Q: How does a binder grip a site where greasy side chains and exposed backbone lie among charged loops? That is the problem on this insect protein N-terminal glutamine amidohydrolase, and the binder is a nanobody.

Target: MSTNNDANLIIFPNIAECSYVSCYCEENVWKLCELVKKTHPRELSKCYAVFVSNDRRTVPLWRQKAGRDEDKLVIWDYHVFFMHNPSPHRCLVFDLDTTLPFPTYFHKYVTETFRSDHAVPPEHRRFFRVIPAETYLEEFSSDRRHMRRPDGSWIKPPPSYPPIQTAGKEIIIIKLFYE

Starting nanobody: QVQLVESGGGSVQAGGSLRLSCAASGNILDGWAVGWFRQAPGKEREGVAALTTSLGLPYYADSVKGRFTVSLDNAKNTVYLQMNSLKPEDTALYYCAAARIRSGYDPLEAEDYDYWGQGTQVTVSA

A: It has to match nonpolar surface while giving buried polar groups partners. All structures here are models, and every binding outcome is a prediction drawn from them. Numbering runs sequentially along each chain, not by an antibody scheme. Each mutant is compared with the template, the best design so far.

Q: What does aspartate do in place of the binder's Gly104, in CDR3? The glycine grazes target Cys23 and Trp76.

A: Predicted binding is far weaker, and no reliable pose emerges. A charged side chain may not fit here, or the loop may need glycine's flexibility.

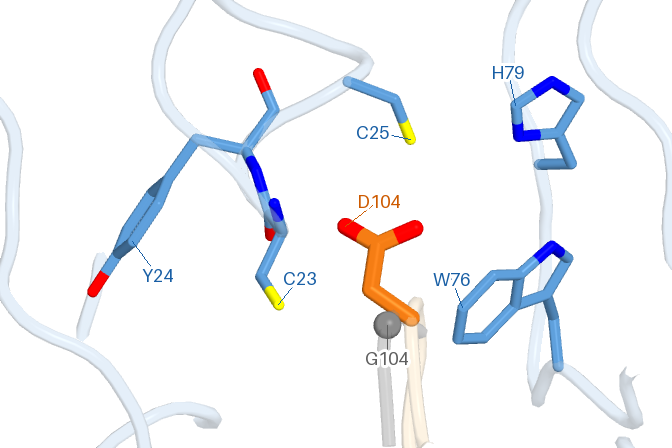
Aspartate replaces Gly104 near target Cys23 and Trp76, with old side chains gray, new ones orange and target residues blue in the close-ups. These views use one predicted model apiece and draw its polar contacts as dashes; the description keeps to bonds found in a majority of the models.

Q: And valine in place of Tyr59? This CDR2 tyrosine rests on target Ile75 and hydrogen-bonds to its backbone.

A: Computed binding goes up, and this mutant becomes the template. Valine only brushes target Arg68, and binder Ser54 loses its hydrogen bond to target His124. The contacts do not explain the gain.

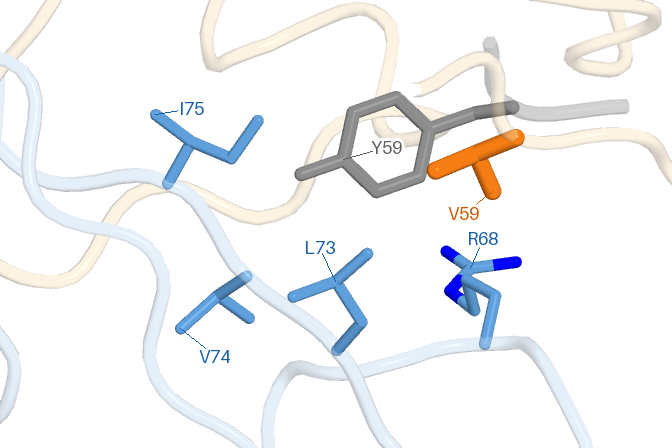
Valine replaces Tyr59 near target Arg68 and Ile75.

Q: Next is glutamine in place of Ser103, in CDR3. The serine lies against target Tyr78 and hydrogen-bonds with its backbone and with Asp77.

A: Predicted binding is stronger, so glutamine is carried forward. It keeps the backbone bond to target Asp77, packs against Cys23, Cys25, Trp76 and Tyr78, and hydrogen-bonds to His79. Its length probably lets it fill space and reach polar partners that serine cannot.

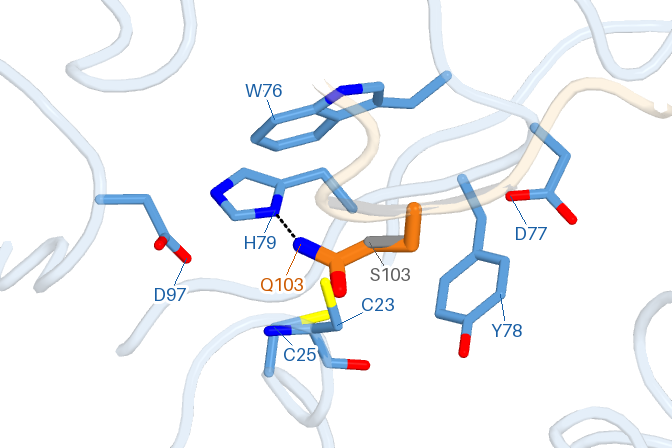
Glutamine replaces Ser103 among target Cys25, Trp76, Tyr78 and His79.

Q: What about serine in place of both Thr52 and Gly104? The CDR2 threonine contacts target Ile75; the glycine skims Cys23, Ala66 and Trp76.

A: This is a poorer predicted binder. Ser52 hardly reaches Ile75, while Ser104 presses on target Cys23 and Lys156, and binder Tyr105 loses its backbone bond to Trp76. Lost packing or a displaced loop could be responsible.

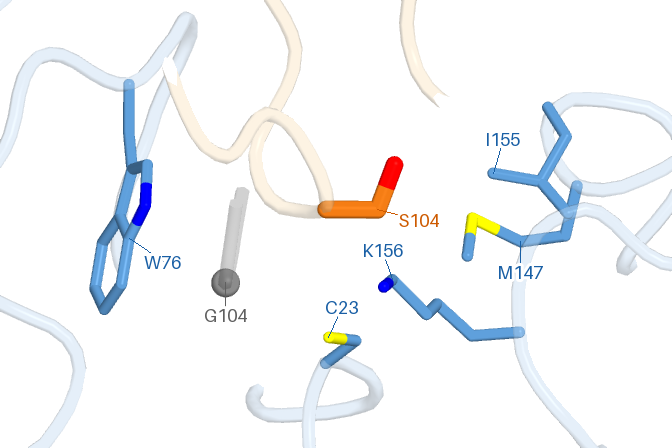
Serine replaces Gly104 near target Cys23 and Lys156.

Q: Suppose tyrosine goes in place of Asp106, a CDR3 residue that touches target Ala66 and forms a salt bridge with Arg68.

A: Computed binding goes down sharply. Tyrosine hydrogen-bonds to target Ser22 and meets Ala66 and Val74, but the salt bridge is gone, and binder Leu55 and Leu57 leave target Ile75. The charge pair probably helps seat the nanobody.

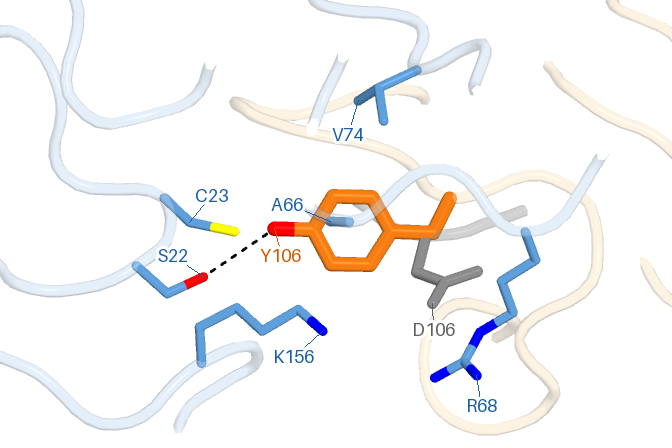
Tyrosine replaces Asp106 near target Ser22, Ala66 and Arg68.

Q: How about alanine in place of Ser54, with serine in place of Gln103? Ser54, in CDR2, lightly touches target Arg56, Thr58 and His124; Gln103 reaches Cys25, Trp76 and His79.

A: Predicted binding is reduced. Alanine just grazes His124. Ser103 holds target Asp77 and Tyr78 but gives up glutamine's further contacts, the likelier cost given the earlier comparison at 103.

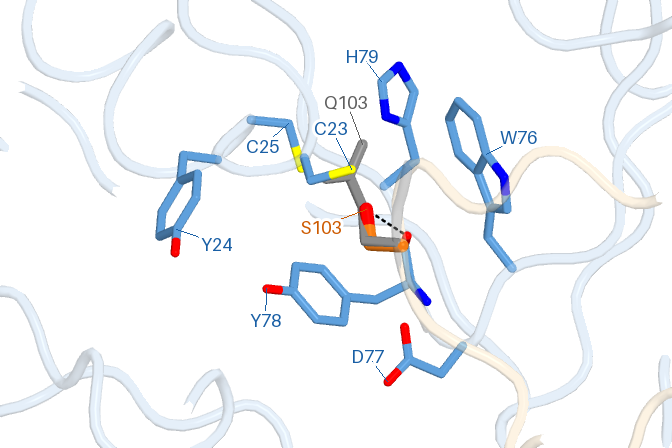
Serine replaces Gln103 near target Asp77, Tyr78 and His79.

Q: And valine in place of Thr52, which sits against target Ile75?

A: Predicted binding is essentially unchanged, and the template stays. Valine has a similar branched shape and also meets Ile75, so the hydroxyl seems dispensable.

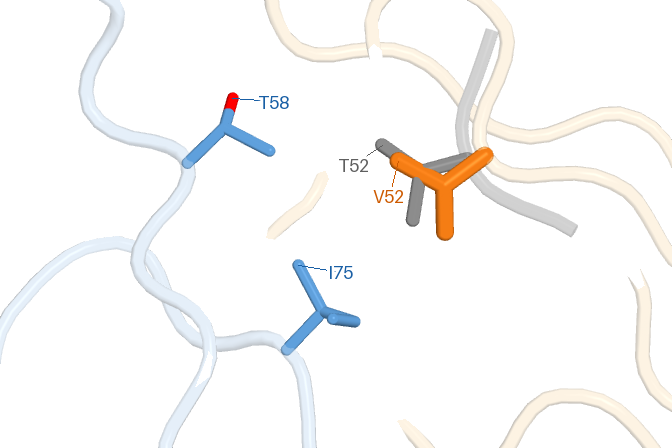
Valine replaces Thr52 beside target Thr58 and Ile75.

Q: What of tyrosine in place of Leu108, which leans on target Arg68 from CDR3?

A: The mutant is predicted to bind about as well, and is not kept. Tyrosine leans on the same arginine, which apparently accepts either an aliphatic or an aromatic neighbor.

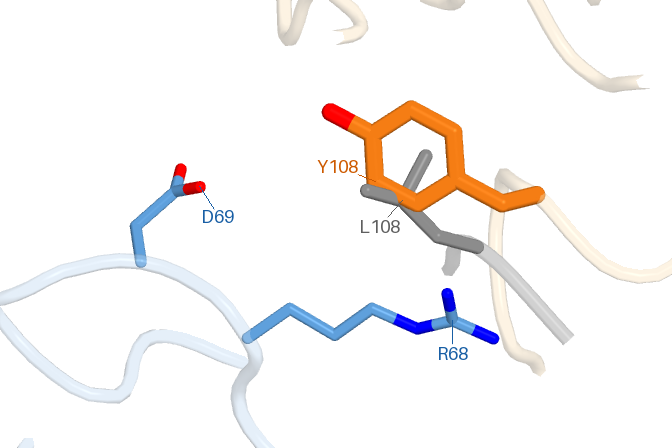
Tyrosine replaces Leu108 near target Arg68 and Asp69.

Q: Now histidine in place of Leu55. This CDR2 leucine nestles among target Thr58, Pro60, Ile75, Pro121 and His124.

A: It is a much poorer predicted binder. Histidine retains Pro60, Ile75 and His124 and hydrogen-bonds to Thr58's backbone, but loses Pro121. A flat, polar ring probably suits this largely nonpolar hollow less than leucine does.

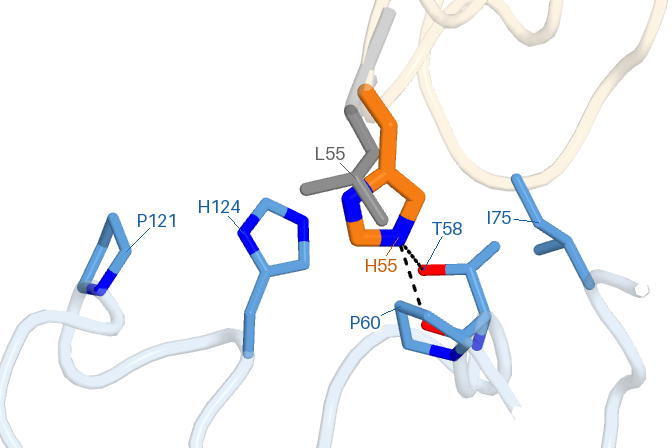
Histidine replaces Leu55 among target Thr58, Pro60, Ile75, Pro121 and His124.

Q: What does alanine in place of Ser54 do alone, given serine's faint contact with target Arg56, Thr58 and His124?

A: Computed binding holds about level, and the template stands. Alanine only skims His124. This suggests that losing Gln103 accounts for the earlier double mutant's decline.

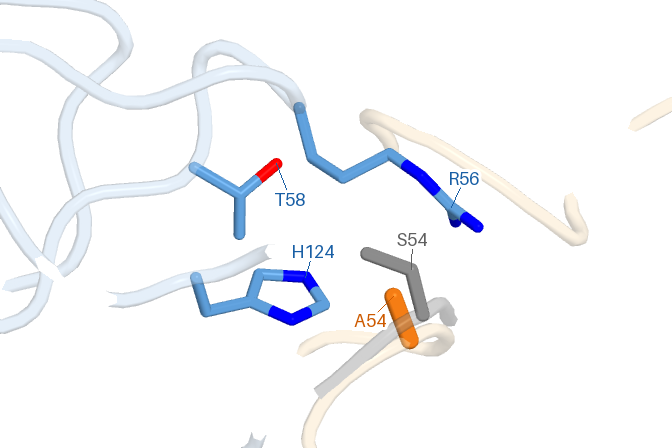
Alanine replaces Ser54 near target Arg56, Thr58 and His124.

Q: Then tyrosine in place of Ser54, and tryptophan in place of Gly104? The serine is just within reach of target His124, the glycine of Cys23 and Trp76.

A: The mutant is predicted to bind far worse, with no dependable pose. Crowding at 104 would fit the aspartate result, but the tyrosine may contribute too.

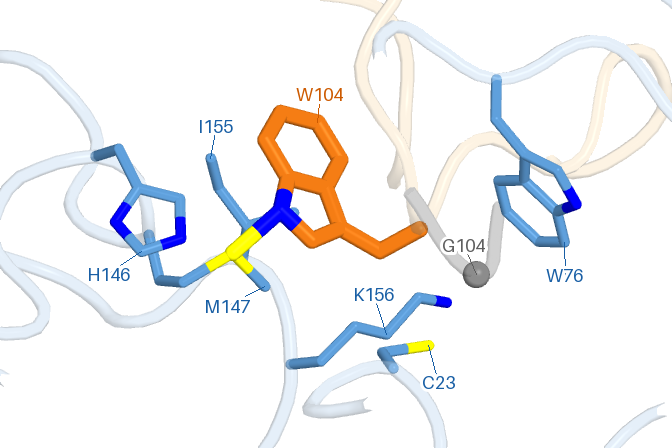
Tryptophan replaces Gly104 near target Cys23, Trp76 and Lys156.

Q: And leucine in place of Glu111, a CDR3 residue that scarcely contacts target Arg149 in the template?

A: Predicted binding is about the same, so glutamate stays. Leucine finds no lasting partner, suggesting that this position contributes little.

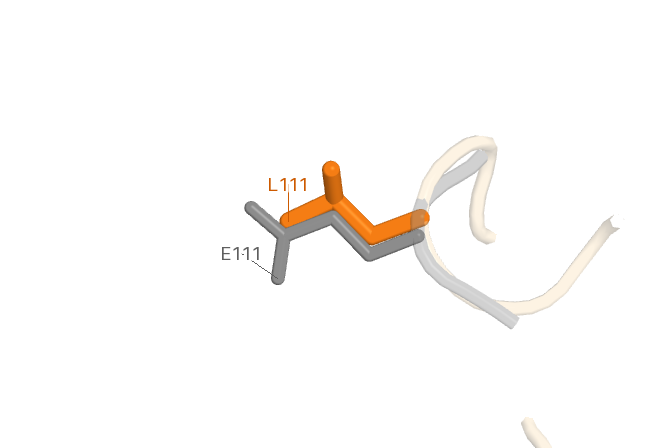
Leucine replaces Glu111, with no target residue close enough to draw.

Q: What about arginine in place of Gly31, with methionine in place of Tyr105? The CDR1 glycine brushes target Thr58; the CDR3 tyrosine packs against Trp76 and bonds to it through its backbone.

A: Predicted binding is improved, and both changes enter the template. Arg31 lies against target Arg57 despite their like charges. Met105 keeps the backbone bond without the ring's packing, and binder Ile101 leaves target Ile75 and Trp76. The contacts offer no clear explanation, and neither change can be credited alone.

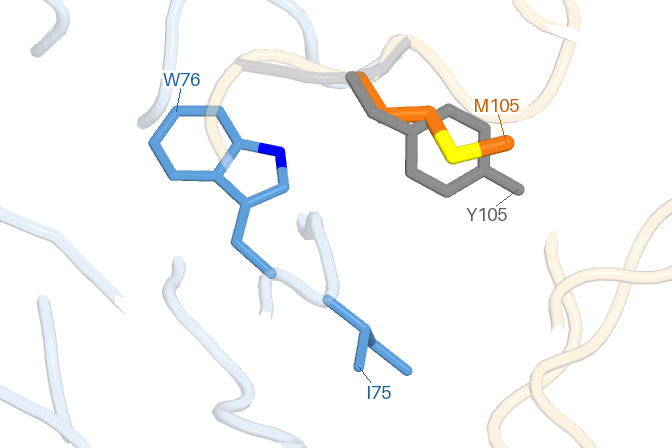
Methionine replaces Tyr105 near target Ile75 and Trp76.

Q: Next come threonine in place of Leu55 and serine in place of Asp106. Leucine fills the hollow by target Pro60 and Ile75; aspartate pairs with Arg68.

A: Computed binding goes down. Threonine retains only target His124, and serine hydrogen-bonds to Ala66's backbone without the salt bridge. Either loss could matter.

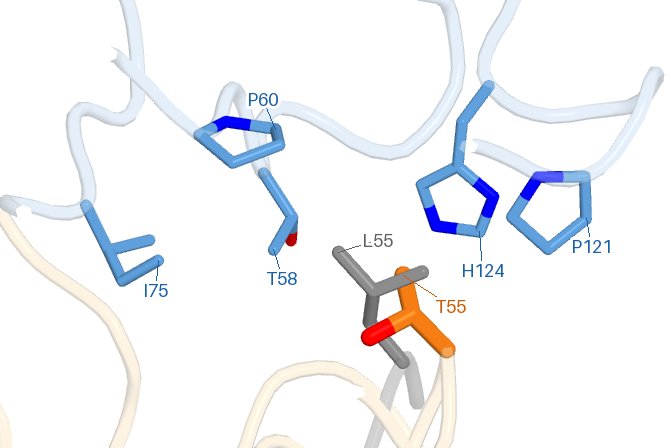
Threonine replaces Leu55 near target Pro60, Ile75 and His124.

Q: And asparagine in place of Arg102, which rests on target Ile155 from CDR3?

A: Predicted binding is weaker. Asparagine still touches Ile155, but binder Leu55 and Leu57 slip off target Ile75, and Gln103 off Cys25. Arginine may help position the loops, though its own contacts do not show how.

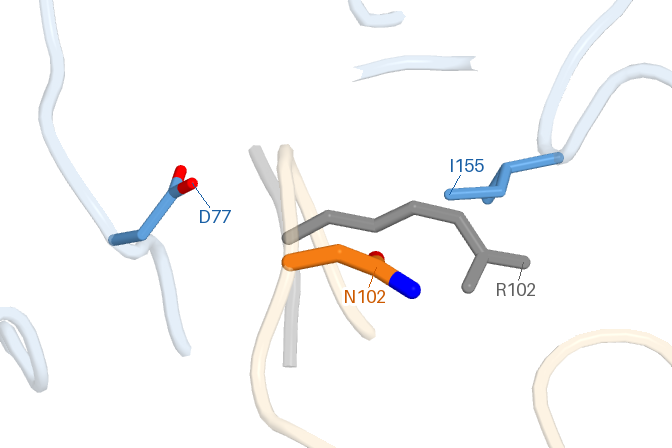
Asparagine replaces Arg102 near target Asp77 and Ile155.

Q: What about glutamine in place of Gly104, with its light touch on target Cys23, Ala66 and Trp76?

A: This mutant is predicted to bind much worse. Gln104 packs against target Ser22, Cys23, Trp76 and Asp97, hydrogen-bonding to Asp97 and Cys23's backbone. Meanwhile binder Gln103 loses its bonds to His79 and Asp97. The new side chain seems to displace its neighbor, consistent with this loop having little room at 104.

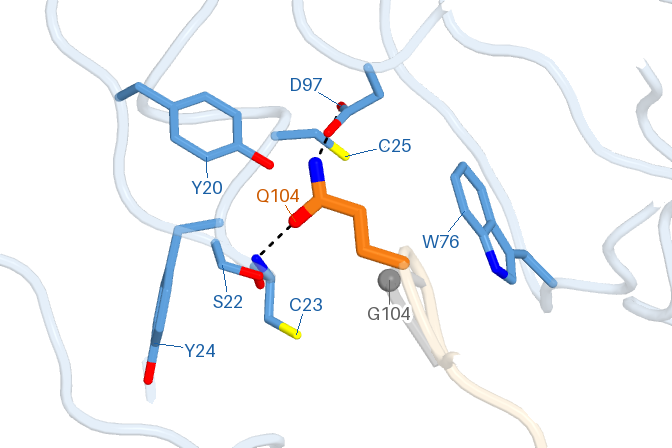
Glutamine replaces Gly104 among target Ser22, Cys23, Trp76 and Asp97.

Q: And asparagine in place of Leu55, which contacts target Thr58, Pro60, Ile75, Pro121 and His124?

A: Predicted binding is reduced. Asparagine keeps only His124, and binder Leu57 loses target Leu73. The amide is near leucine's size, so polarity is the likely problem, in keeping with the histidine and threonine mutants.

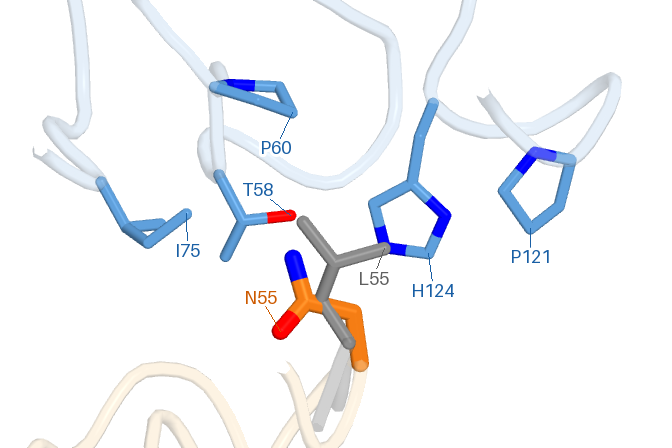
Asparagine replaces Leu55 near target Pro60, Ile75 and His124.

Q: Which design comes out best?

A: The template carrying Arg31, Val59, Gln103 and Met105. It is a far better predicted binder than the start, with a confidently modeled interface.

Final nanobody: QVQLVESGGGSVQAGGSLRLSCAASGNILDRWAVGWFRQAPGKEREGVAALTTSLGLPVYADSVKGRFTVSLDNAKNTVYLQMNSLKPEDTALYYCAAARIRQGMDPLEAEDYDYWGQGTQVTVSA

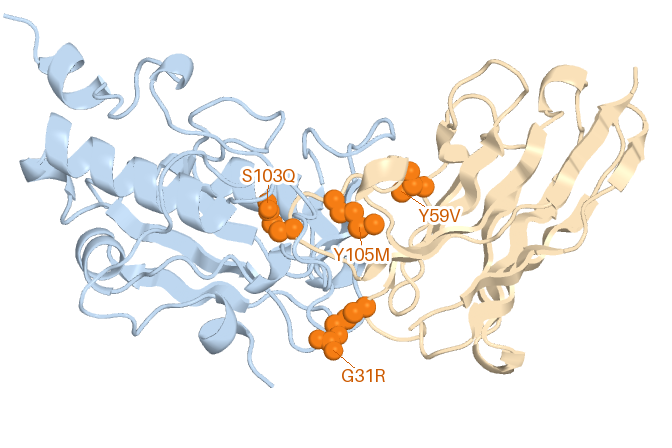
The final complex shows the target in pale blue, the binder in pale orange and side chains that differ from the start as orange spheres.

Q: What does this target want from a binder?

A: The predictions favor nonpolar leucine at binder position 55, against target Pro60, Ile75 and Pro121; a long, polar glutamine at 103, reaching His79 and Asp97; glycine at 104; and aspartate at 106, facing Arg68. They also prefer valine to tyrosine at 59, arginine to asparagine at 102, and Arg31 with Met105 as a pair. Positions 52, 54, 108 and 111 tolerate the single changes tried. Salt bridges from binder Asp30, Asp112 and Asp114 to target Arg56, Lys156 and Arg149 persist but are untested. The predictions argue against polar residues at 55, any of the side chains tried at 104, and giving up the acid at 106, even when the replacement makes new hydrogen bonds.